Changes to a minibinder against the NIPSNAP domain-containing protein of Streptomyces botrytidirepellens

Target sequence: MLYLVYTFEATEYARRRLPEFWEWMRDRNEWFYAGLGMVQGTGWRIETSSSLLLIHHEVAFADDSGLAEYRAALAARGRDPAWEQRRLEQDRWYRIVRRGTHTSPPVPLDLPAAASRNGSRRDGRGRYLTGPRPRRALMNVDENPVDAARSQGEAAAG

Starting binder: MEIVTKEEMRELHRENLGSAEIYFEFADKGSPIVTMFIFRDGKISEYQAELTFDEFSELLSVRDY

Predicted starting complex, target first:
């Protein structure tokens, strides 16, 4: 599994309207991910240790080919002004404060990485949404993820 | 993994602030499915509940300090 990982900071507008924010996010994600068959799953995590509302969003791919296909599809969609206008609605609700990629597989009971001492703390939790999926390849290439998102299409994820 | 009620999840969160991680996804019917991991005494416990948007927002407000 290869993951695109984003960190969103909820705006003041969103923080004052949380139920509406979650509803908007559901509808937006349904629209955004529609027809993106290379996406294996998405994940969302609330950072509970922050005085801000930070939301970590993960987009899972089987491999680099799936990620490349995703980036190309978003670039194509982004050339449509109507699509781009709707994507930019997210600026009312959140801003992207960090993005990257990683290849950490889900680990039952969360044994630390081979050299890690920080025990059960998983690397962004690589969470599967409904449990492990049979199609998940045994992604054991857990080297350095590609840092920094590359295109505006990647900035639009989530 | 343990399925819990909204009240149980809220209490677990309150009792374990700083050592809980909250994940969510949207169910087919549009309600968030919330998973909470609690890291305590070198163990990871996993709890899950389906919440309304209002209930989810209330769960998150427990950490408002």
């Amino acid at each position: 599994m290869l993951y695109l990982v984003y960190t969103f900071e909820a705006t003041e507008y969103a923080r004052r309207r949380l139920p509406e924010f979650w509803e908007w996010m559901r509808d937006r994600n349904e629209w955004f991910y529609a027809g993106l068959g290379m996406v294996q799953g998405t994940g969302w995590r609330i950072e509970t240790s922050s005085s801000l509302l930070l939301i970590h969003h993960e987009v899972a791919f089987a491999d680099d080919s799936g990620l490349a296909e995703y980036r190309a599809a978003l670039a194509a969609r982004g050339r449509d002004p109507a699509w781009e206008q709707r994507r930019l609605e997210q600026d009312r609700w959140y801003r992207i404060v960090r993005r990257g990629t990683h290849t950490s597989p889900p680990v039952p009971l969360d044994l630390p990485a081979a050299a890690s001492r920080n025990g059960s703390r998983r690397d962004g939790r690589g969470r599967y949404l409904t449990g492990p999926r049979p199609r998940r390849a045994l992604m054991n290439v857990d080297e350095n993820p590609v840092d920094a998102a590359r295109s505006q299409g990647e900035a639009a994820a989530g | 993994m343990e399925i819990v009620t909204k009240e149980e999840m809220r209490e677990l969160h309150r009792e374990n602030l700083g050592s809980a991680e909250i994940y969510f996804e949207f169910a087919d019917k549009g309600s968030p499915i919330v998973t909470m991991f609690i890291f305590r005494d070198g163990k990871i416990s996993e709890y899950q509940a389906e919440l309304t948007f209002d209930e989810f927002s209330e769960l998150l407000s427990v950490r408002d300090y």

All structures and effects on binding described here were computed, and none was measured.

Design 1. The binding prediction for Y23D was a loss. The binder's Tyr23, in its first strand, had rested against target Arg45. Aspartate gave up that contact and paired with target Arg135, while the binder moved and its Phe24 came away from target Trp22. A salt bridge was apparently a poor trade for the broad face of a ring, and Tyr23 stayed.

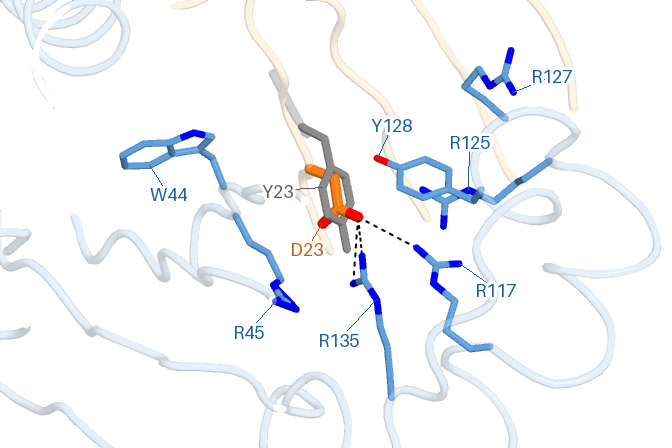
Y23D, with the old side chain in gray, the new one in orange and target residues, including Arg45 and Arg135, in blue. In every panel, a dashed line is a polar contact in that particular model; the text counts only contacts that most of the models share.

Design 2. D54K left predicted affinity about where it was. Asp54, in the binder's second helix, had lain against target Pro19, which lysine only grazed. Neither residue had a charged partner on the target, which probably explains why reversing the charge mattered so little. The change was not kept.

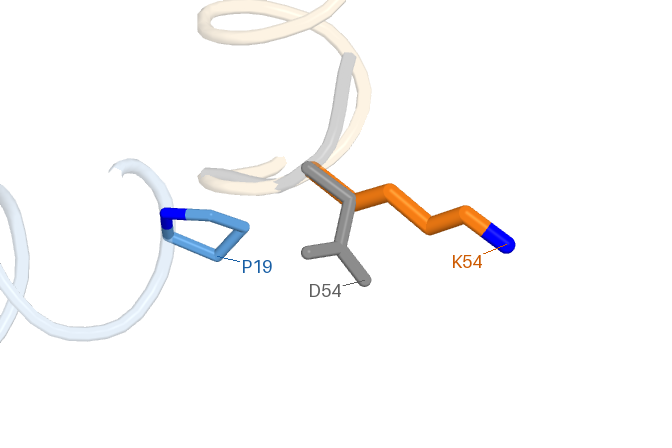
D54K beside target Pro19, with the old binder laid onto the new pose.

Design 3. Variant F37Q came out at predicted parity. Phe37, in the binder's second strand, had leaned on Arg127 in a target loop, whereas glutamine just brushed target Tyr128 and Arg133. An aromatic ring can pair well with arginine, but this pairing seemed to contribute little. The starting sequence remained the running best.

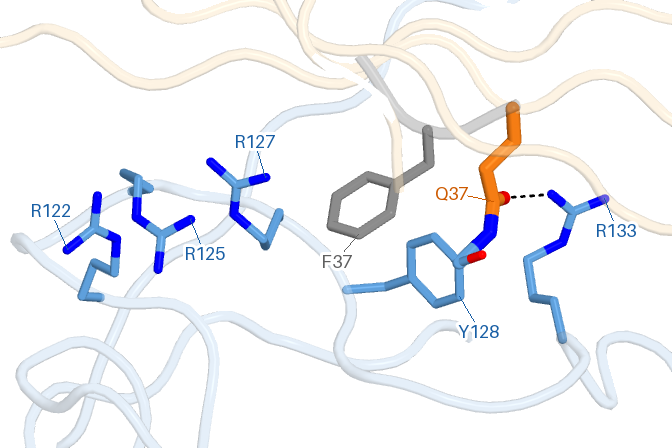
F37Q near target Arg127, Tyr128 and Arg133.

Design 4. F56L gave a worse predicted binder. From the binder's second helix, Phe56 had sat against target Trp22 and Ile46, a hydrophobic patch where a helix meets a strand. The leucine variant could not be placed on the target with confidence, so its contacts were unknown. Leucine may have been too small to fill the site, and Phe56 was retained.

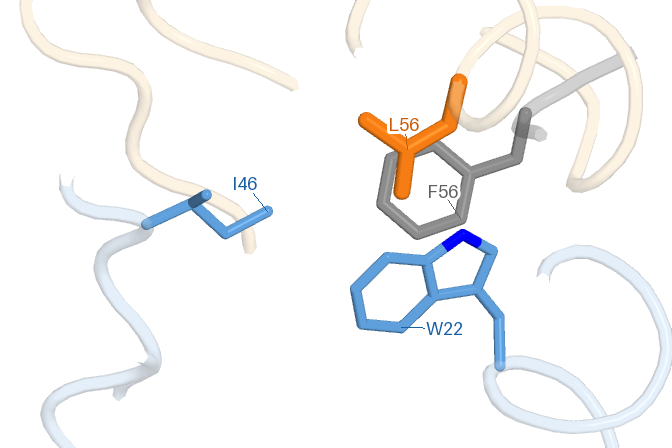
F56L with target Trp22 and Ile46.

Design 5. For I22Y, the computed call was a loss. The binder's Ile22 had hydrogen-bonded to target Ile46, backbone to backbone, and nestled against that residue as well. Tyrosine kept the backbone bond but lay against target Thr48 instead. The binder also settled with its Glu21 near the like-charged target Glu47 and its Phe53 off target Pro19. The compact, branched isoleucine evidently suited this strand pairing better, and it stayed.

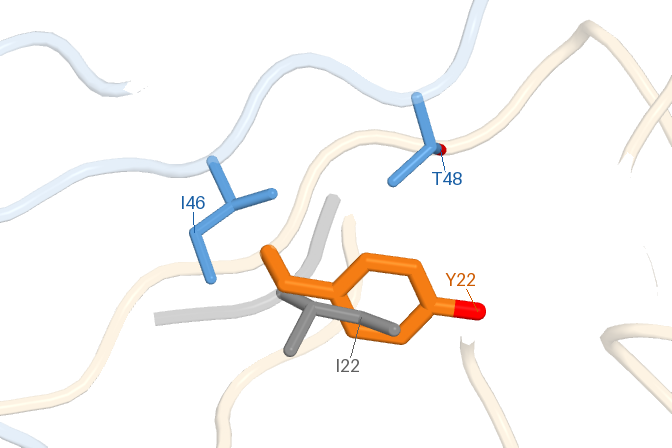
I22Y with target Ile46 and Thr48.

Design 6. E46Y lowered predicted affinity. Glu46, in the binder's third strand, had formed a salt bridge with target Arg127, and tyrosine found no lasting partner. Removing a favorable charge pair with nothing in return was the likely cost, so the running best did not change.

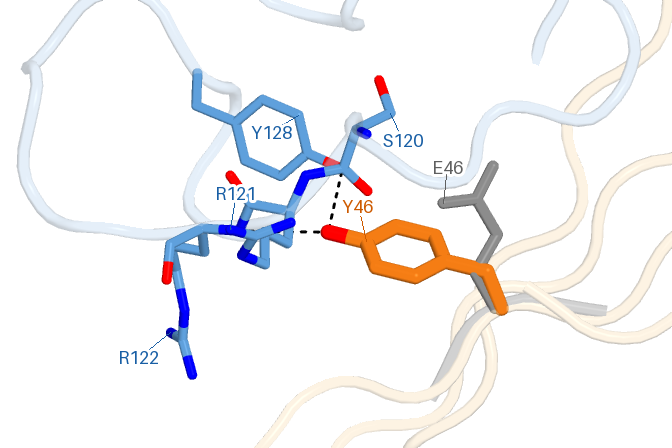
E46Y near target Arg121, Arg122 and Tyr128, with the old binder laid onto the new pose.

Design 7. The variant combining I44V and F53L showed a predicted gain. Ile44, in the binder's third strand, had scarcely reached target Arg122, and valine had no consistent contact. In the second helix, Leu53 kept the phenylalanine's contacts with target Trp22, Glu23 and Arg26 but let go of Pro19. As the binder resettled, its Phe26 reached target Asn29 and Trp44 and its Tyr23 reached target Gly43, although its Phe24 and Ser57 lost contacts with target Trp22. This comparison could not divide the credit between the changes. Both entered the running best.

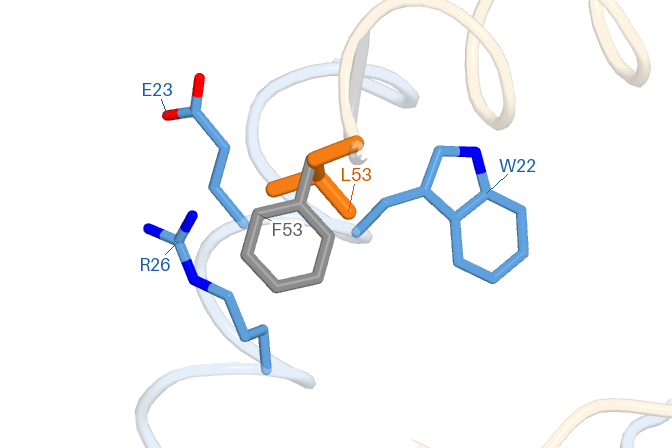
F53L with target Trp22, Glu23 and Arg26, the old binder laid onto the new pose.

Design 8. F26W made a much worse predicted binder. In the binder's first strand, Phe26 had fitted against target Met25, Arg26, Asn29 and Trp44. Tryptophan kept the helical partners but lost Trp44. Binder Tyr23 also left target Gly43, while binder Phe24 returned to target Trp22. The larger ring may have fitted this arrangement poorly, though such modest differences hardly explained the size of the drop. Phe26 stayed.

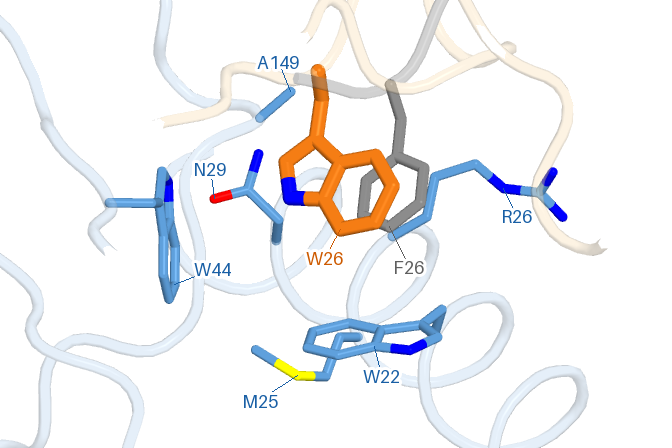
F26W among target Met25, Arg26, Asn29 and Trp44.

Design 9. The prediction for L53F, which restored the original residue while keeping Val44, was a loss. Phenylalanine added target Pro19 to the leucine's contacts, and binder Ser57 recovered its hydrogen bond to target Trp22. However, binder Phe26 withdrew from target Asn29 and Trp44, and binder Tyr23 from target Gly43. In this background, leucine seemed to let the first strand sit more closely, and it was retained.

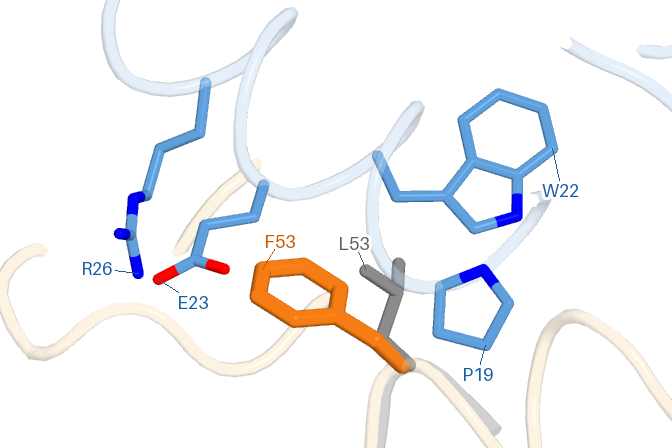
L53F with target Pro19, Trp22, Glu23 and Arg26, the old binder laid onto the new pose.

Design 10. D64G raised predicted affinity. Asp64, in the binder's C-terminal loop, had no regular partner on the target. Glycine made only a glancing contact with target Ser51, and the neighboring binder Tyr65 left target Arg15. The contacts did not explain the gain, although glycine allows backbone angles that other residues resist and may have let the tail settle more easily. Gly64 joined the running best.

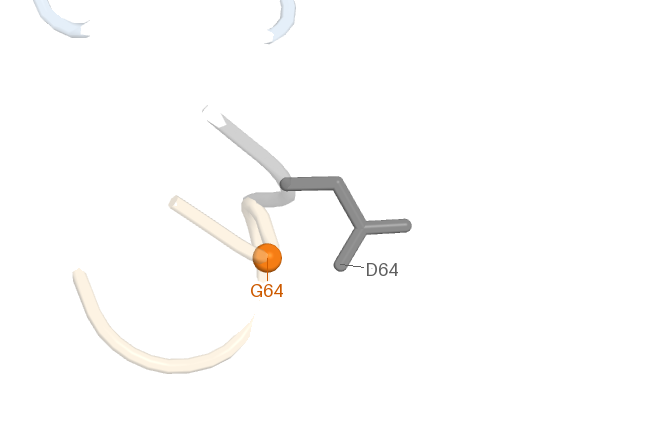
D64G, with the old binder laid onto the new pose and no target residue close enough to draw.

Design 11. Variant L53F, now made alongside Gly64, gave a predicted gain. Phenylalanine again added target Pro19 to the contacts with Trp22, Glu23 and Arg26. This time binder Phe24 also engaged target Trp22 and Ile55, while binder Tyr23 traded target Gly43 and Trp44 for Val107 and binder Phe26 left target Asn29. Only position 64 distinguished this from design 9, so the preference at 53 appeared to depend on the tail, perhaps through how the whole binder sat. Phe53 was carried forward.

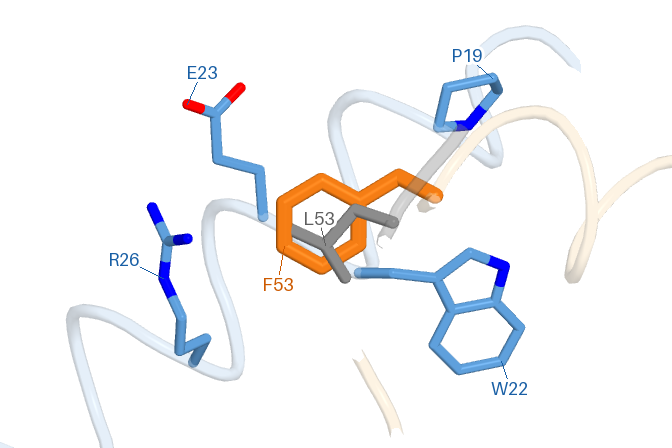
L53F against target Pro19, Trp22, Glu23 and Arg26.

Design 12. E21Q brought no real change in predicted binding. Glu21, in the binder's first strand, had made a salt bridge with target Arg135. Neutral glutamine lost it and only skimmed target Pro132, and binder Tyr23 slipped off target Val107. The charge pair was apparently worth little, as is common for bridges to flexible loops. Glu21 stayed.

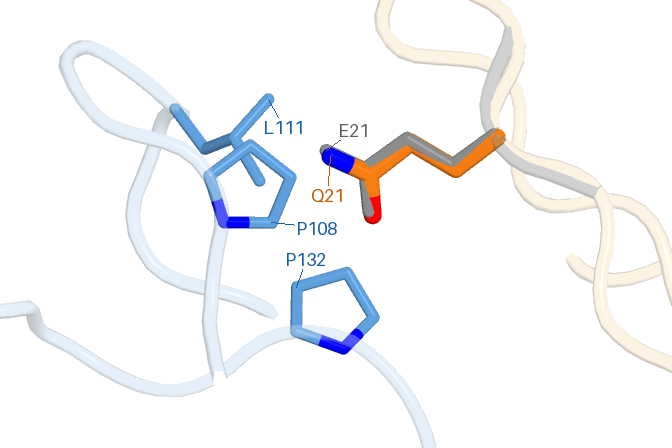
E21Q near target Pro108, Leu111 and Pro132, with the old binder laid onto the new pose.

Design 13. The computed call for F26W, on a binder now carrying Phe53 and Gly64, was a gain. Tryptophan lay against target Met25 and Arg26 just as phenylalanine had, so unlike in design 8 it had no Trp44 contact to give up. The differences came further along the strand. Binder Tyr23 left target Val107 for Tyr128 and hydrogen-bonded to the backbone of target Arg133, and binder Glu21 bonded to the backbone of target Arg135. The benefit may therefore have been indirect, through better seating against this loop. Trp26 became part of the running best.

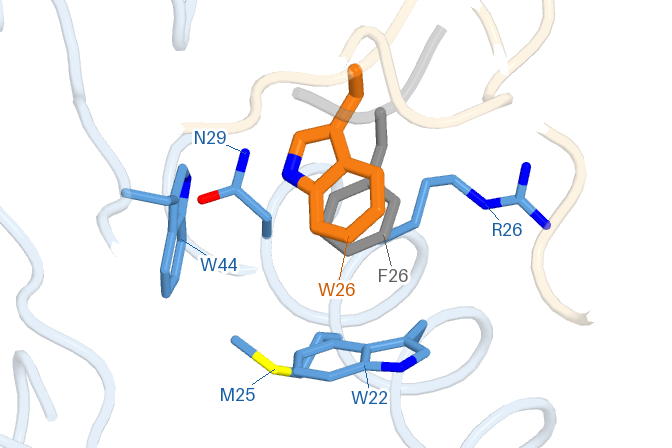
F26W with target Trp22, Met25, Arg26, Asn29 and Trp44.

Design 14. F56H lowered predicted affinity sharply. The binder's Phe56 had still been covering target Trp22 and Ile46, and with histidine the modelling gave no trustworthy placement of the binder. Histidine retains a ring but is smaller and polar. Taken with the leucine result, this suggested that the patch needed both bulk and hydrophobicity. Phe56 was kept.

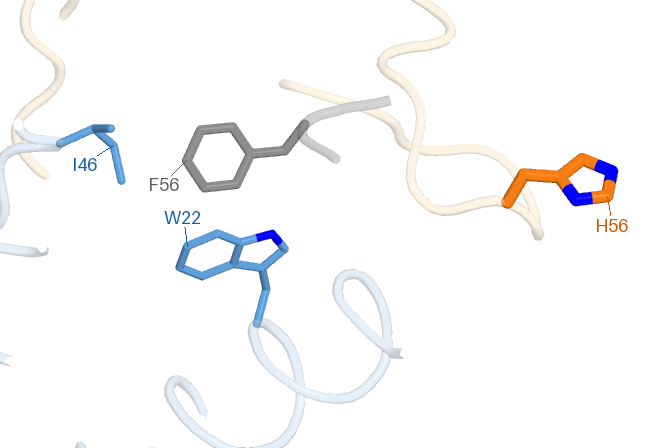
F56H with target Trp22 and Ile46, the variant laid onto the earlier design's pose.

Design 15. Variant E21Q, on the Trp26 background, reached predicted parity. The binder's Glu21 had by now lain along target Pro134 and Arg135, hydrogen-bonded to the backbone of Arg135 and Arg136, and formed a salt bridge with Arg136. Glutamine kept none of this and merely brushed target Pro132. Binder Tyr23 lost its hold on target Tyr128 and Arg133 but found Thr130, and binder Phe37 found target Gly131. The loop seemed able to offer alternative contacts of similar value. The running best kept Glu21.

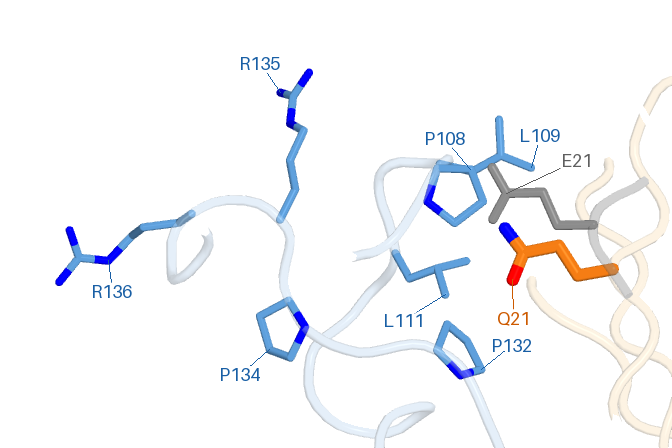
E21Q near target Pro132, Pro134, Arg135 and Arg136.

Design 16. Y23D, made on the same background, gave a worse predicted binder. The binder's Tyr23 had contacted target Arg45, Tyr128 and Pro132 and bonded to the backbone of Arg133. Aspartate kept Arg45 and gained a salt bridge with target Arg121, but lost the rest. Binder Phe39 also left target Pro134, and binder Glu21 and Tyr65 lost hydrogen bonds to the target backbone. As in design 1, charge did not seem to replace the ring, and Tyr23 stayed.

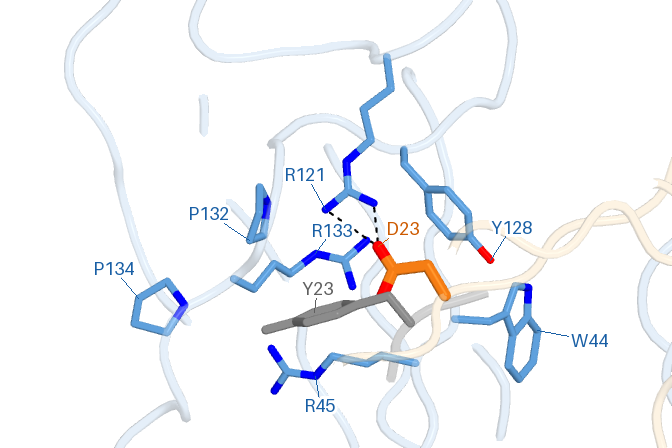
Y23D with target Arg45, Arg121, Tyr128, Pro132 and Arg133.

Design 17. The prediction for Y23D together with Y65L was a large loss. Binder Asp23 exchanged all the tyrosine's contacts for salt bridges with target Arg122 and Arg135. At the binder's C-terminus, Tyr65 had rested on target Ser51, Leu52 and Leu53 and hydrogen-bonded to the backbone of Glu47, whereas leucine reached only Leu53. Binder Phe24 also parted from target Trp22. The drop exceeded that for Y23D alone, pointing to an added cost at position 65. Neither change was kept.

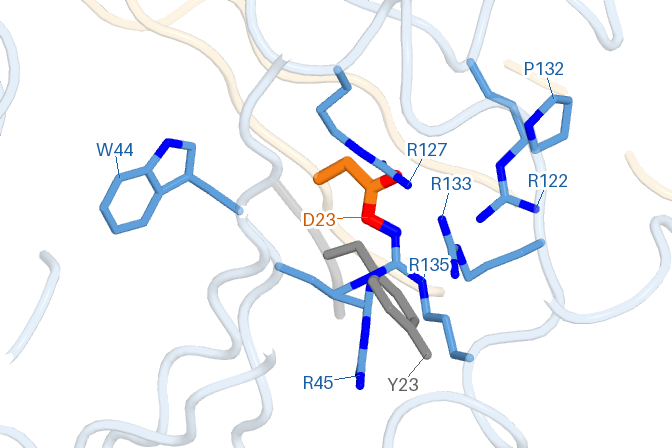
Y23D in the double variant, with target Arg45, Arg122, Pro132, Arg133 and Arg135.

Design 18. Y65L alone cut predicted affinity severely. Leucine again held only target Leu53, giving up the tyrosine's contacts with target Ser51 and Leu52 and its bond to Glu47. Binder Arg63 lost its hydrogen bond to the backbone of target Thr48, and binder Tyr23 left target Tyr128. This change was thus enough for a large loss, probably because the tyrosine fastened the tail to this target loop. Tyr65 remained.

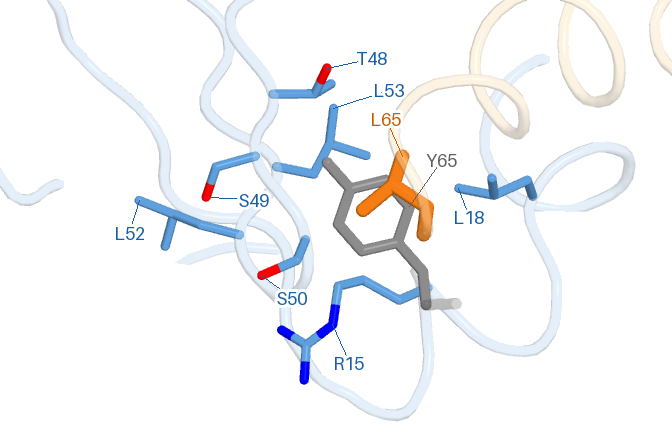
Y65L with target Thr48, Ser50, Leu52 and Leu53.

The best overall was design 13, which carried F26W, I44V and D64G, with position 53 back at phenylalanine. Its interface was modelled with confidence, and it was predicted to bind far better than the starting sequence.

Final binder: MEIVTKEEMRELHRENLGSAEIYFEWADKGSPIVTMFIFRDGKVSEYQAELTFDEFSELLSVRGY

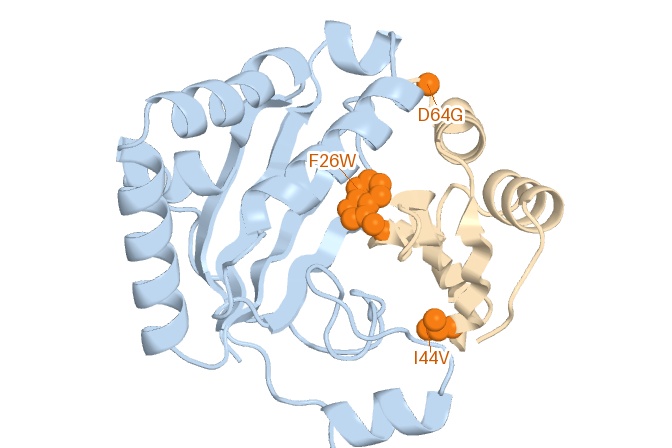
The final complex, with the target in pale blue, the binder in pale orange and the side chains that differ from the start as orange spheres.

The predictions favored a binder that paired its first strand with the target's Trp44 to Ile46 strand and covered the hydrophobic patch at target Trp22 and Ile46. Binder Ile22 and Phe24 supplied the backbone pairing along with nonpolar side chains, and Phe53, Phe56 and Leu60 closed over the patch from the helix. Position 56 needed a large, nonpolar ring, with neither leucine nor histidine serving, while position 22 did better with compact isoleucine than with tyrosine.

Beyond that core, the predictions favored tyrosine at binder positions 23 and 65, where it offered both a flat surface and hydrogen bonding to the target backbone. Aspartate at 23 and leucine at 65 were changes to avoid. Glycine was preferred to aspartate at 64, and glutamate to tyrosine at 46 in the starting design. Val44 ended up against target Pro134, though it was never shown to help on its own. Binder positions 21, 37 and 54 tolerated the replacements tried.

The target's many arginines made salt bridges easy to find, but those bridges were an unreliable guide to predicted affinity. Positions 26 and 53 had to be judged in context: Phe53 was favored only once Gly64 was present, and Trp26 only in the binder that carried both.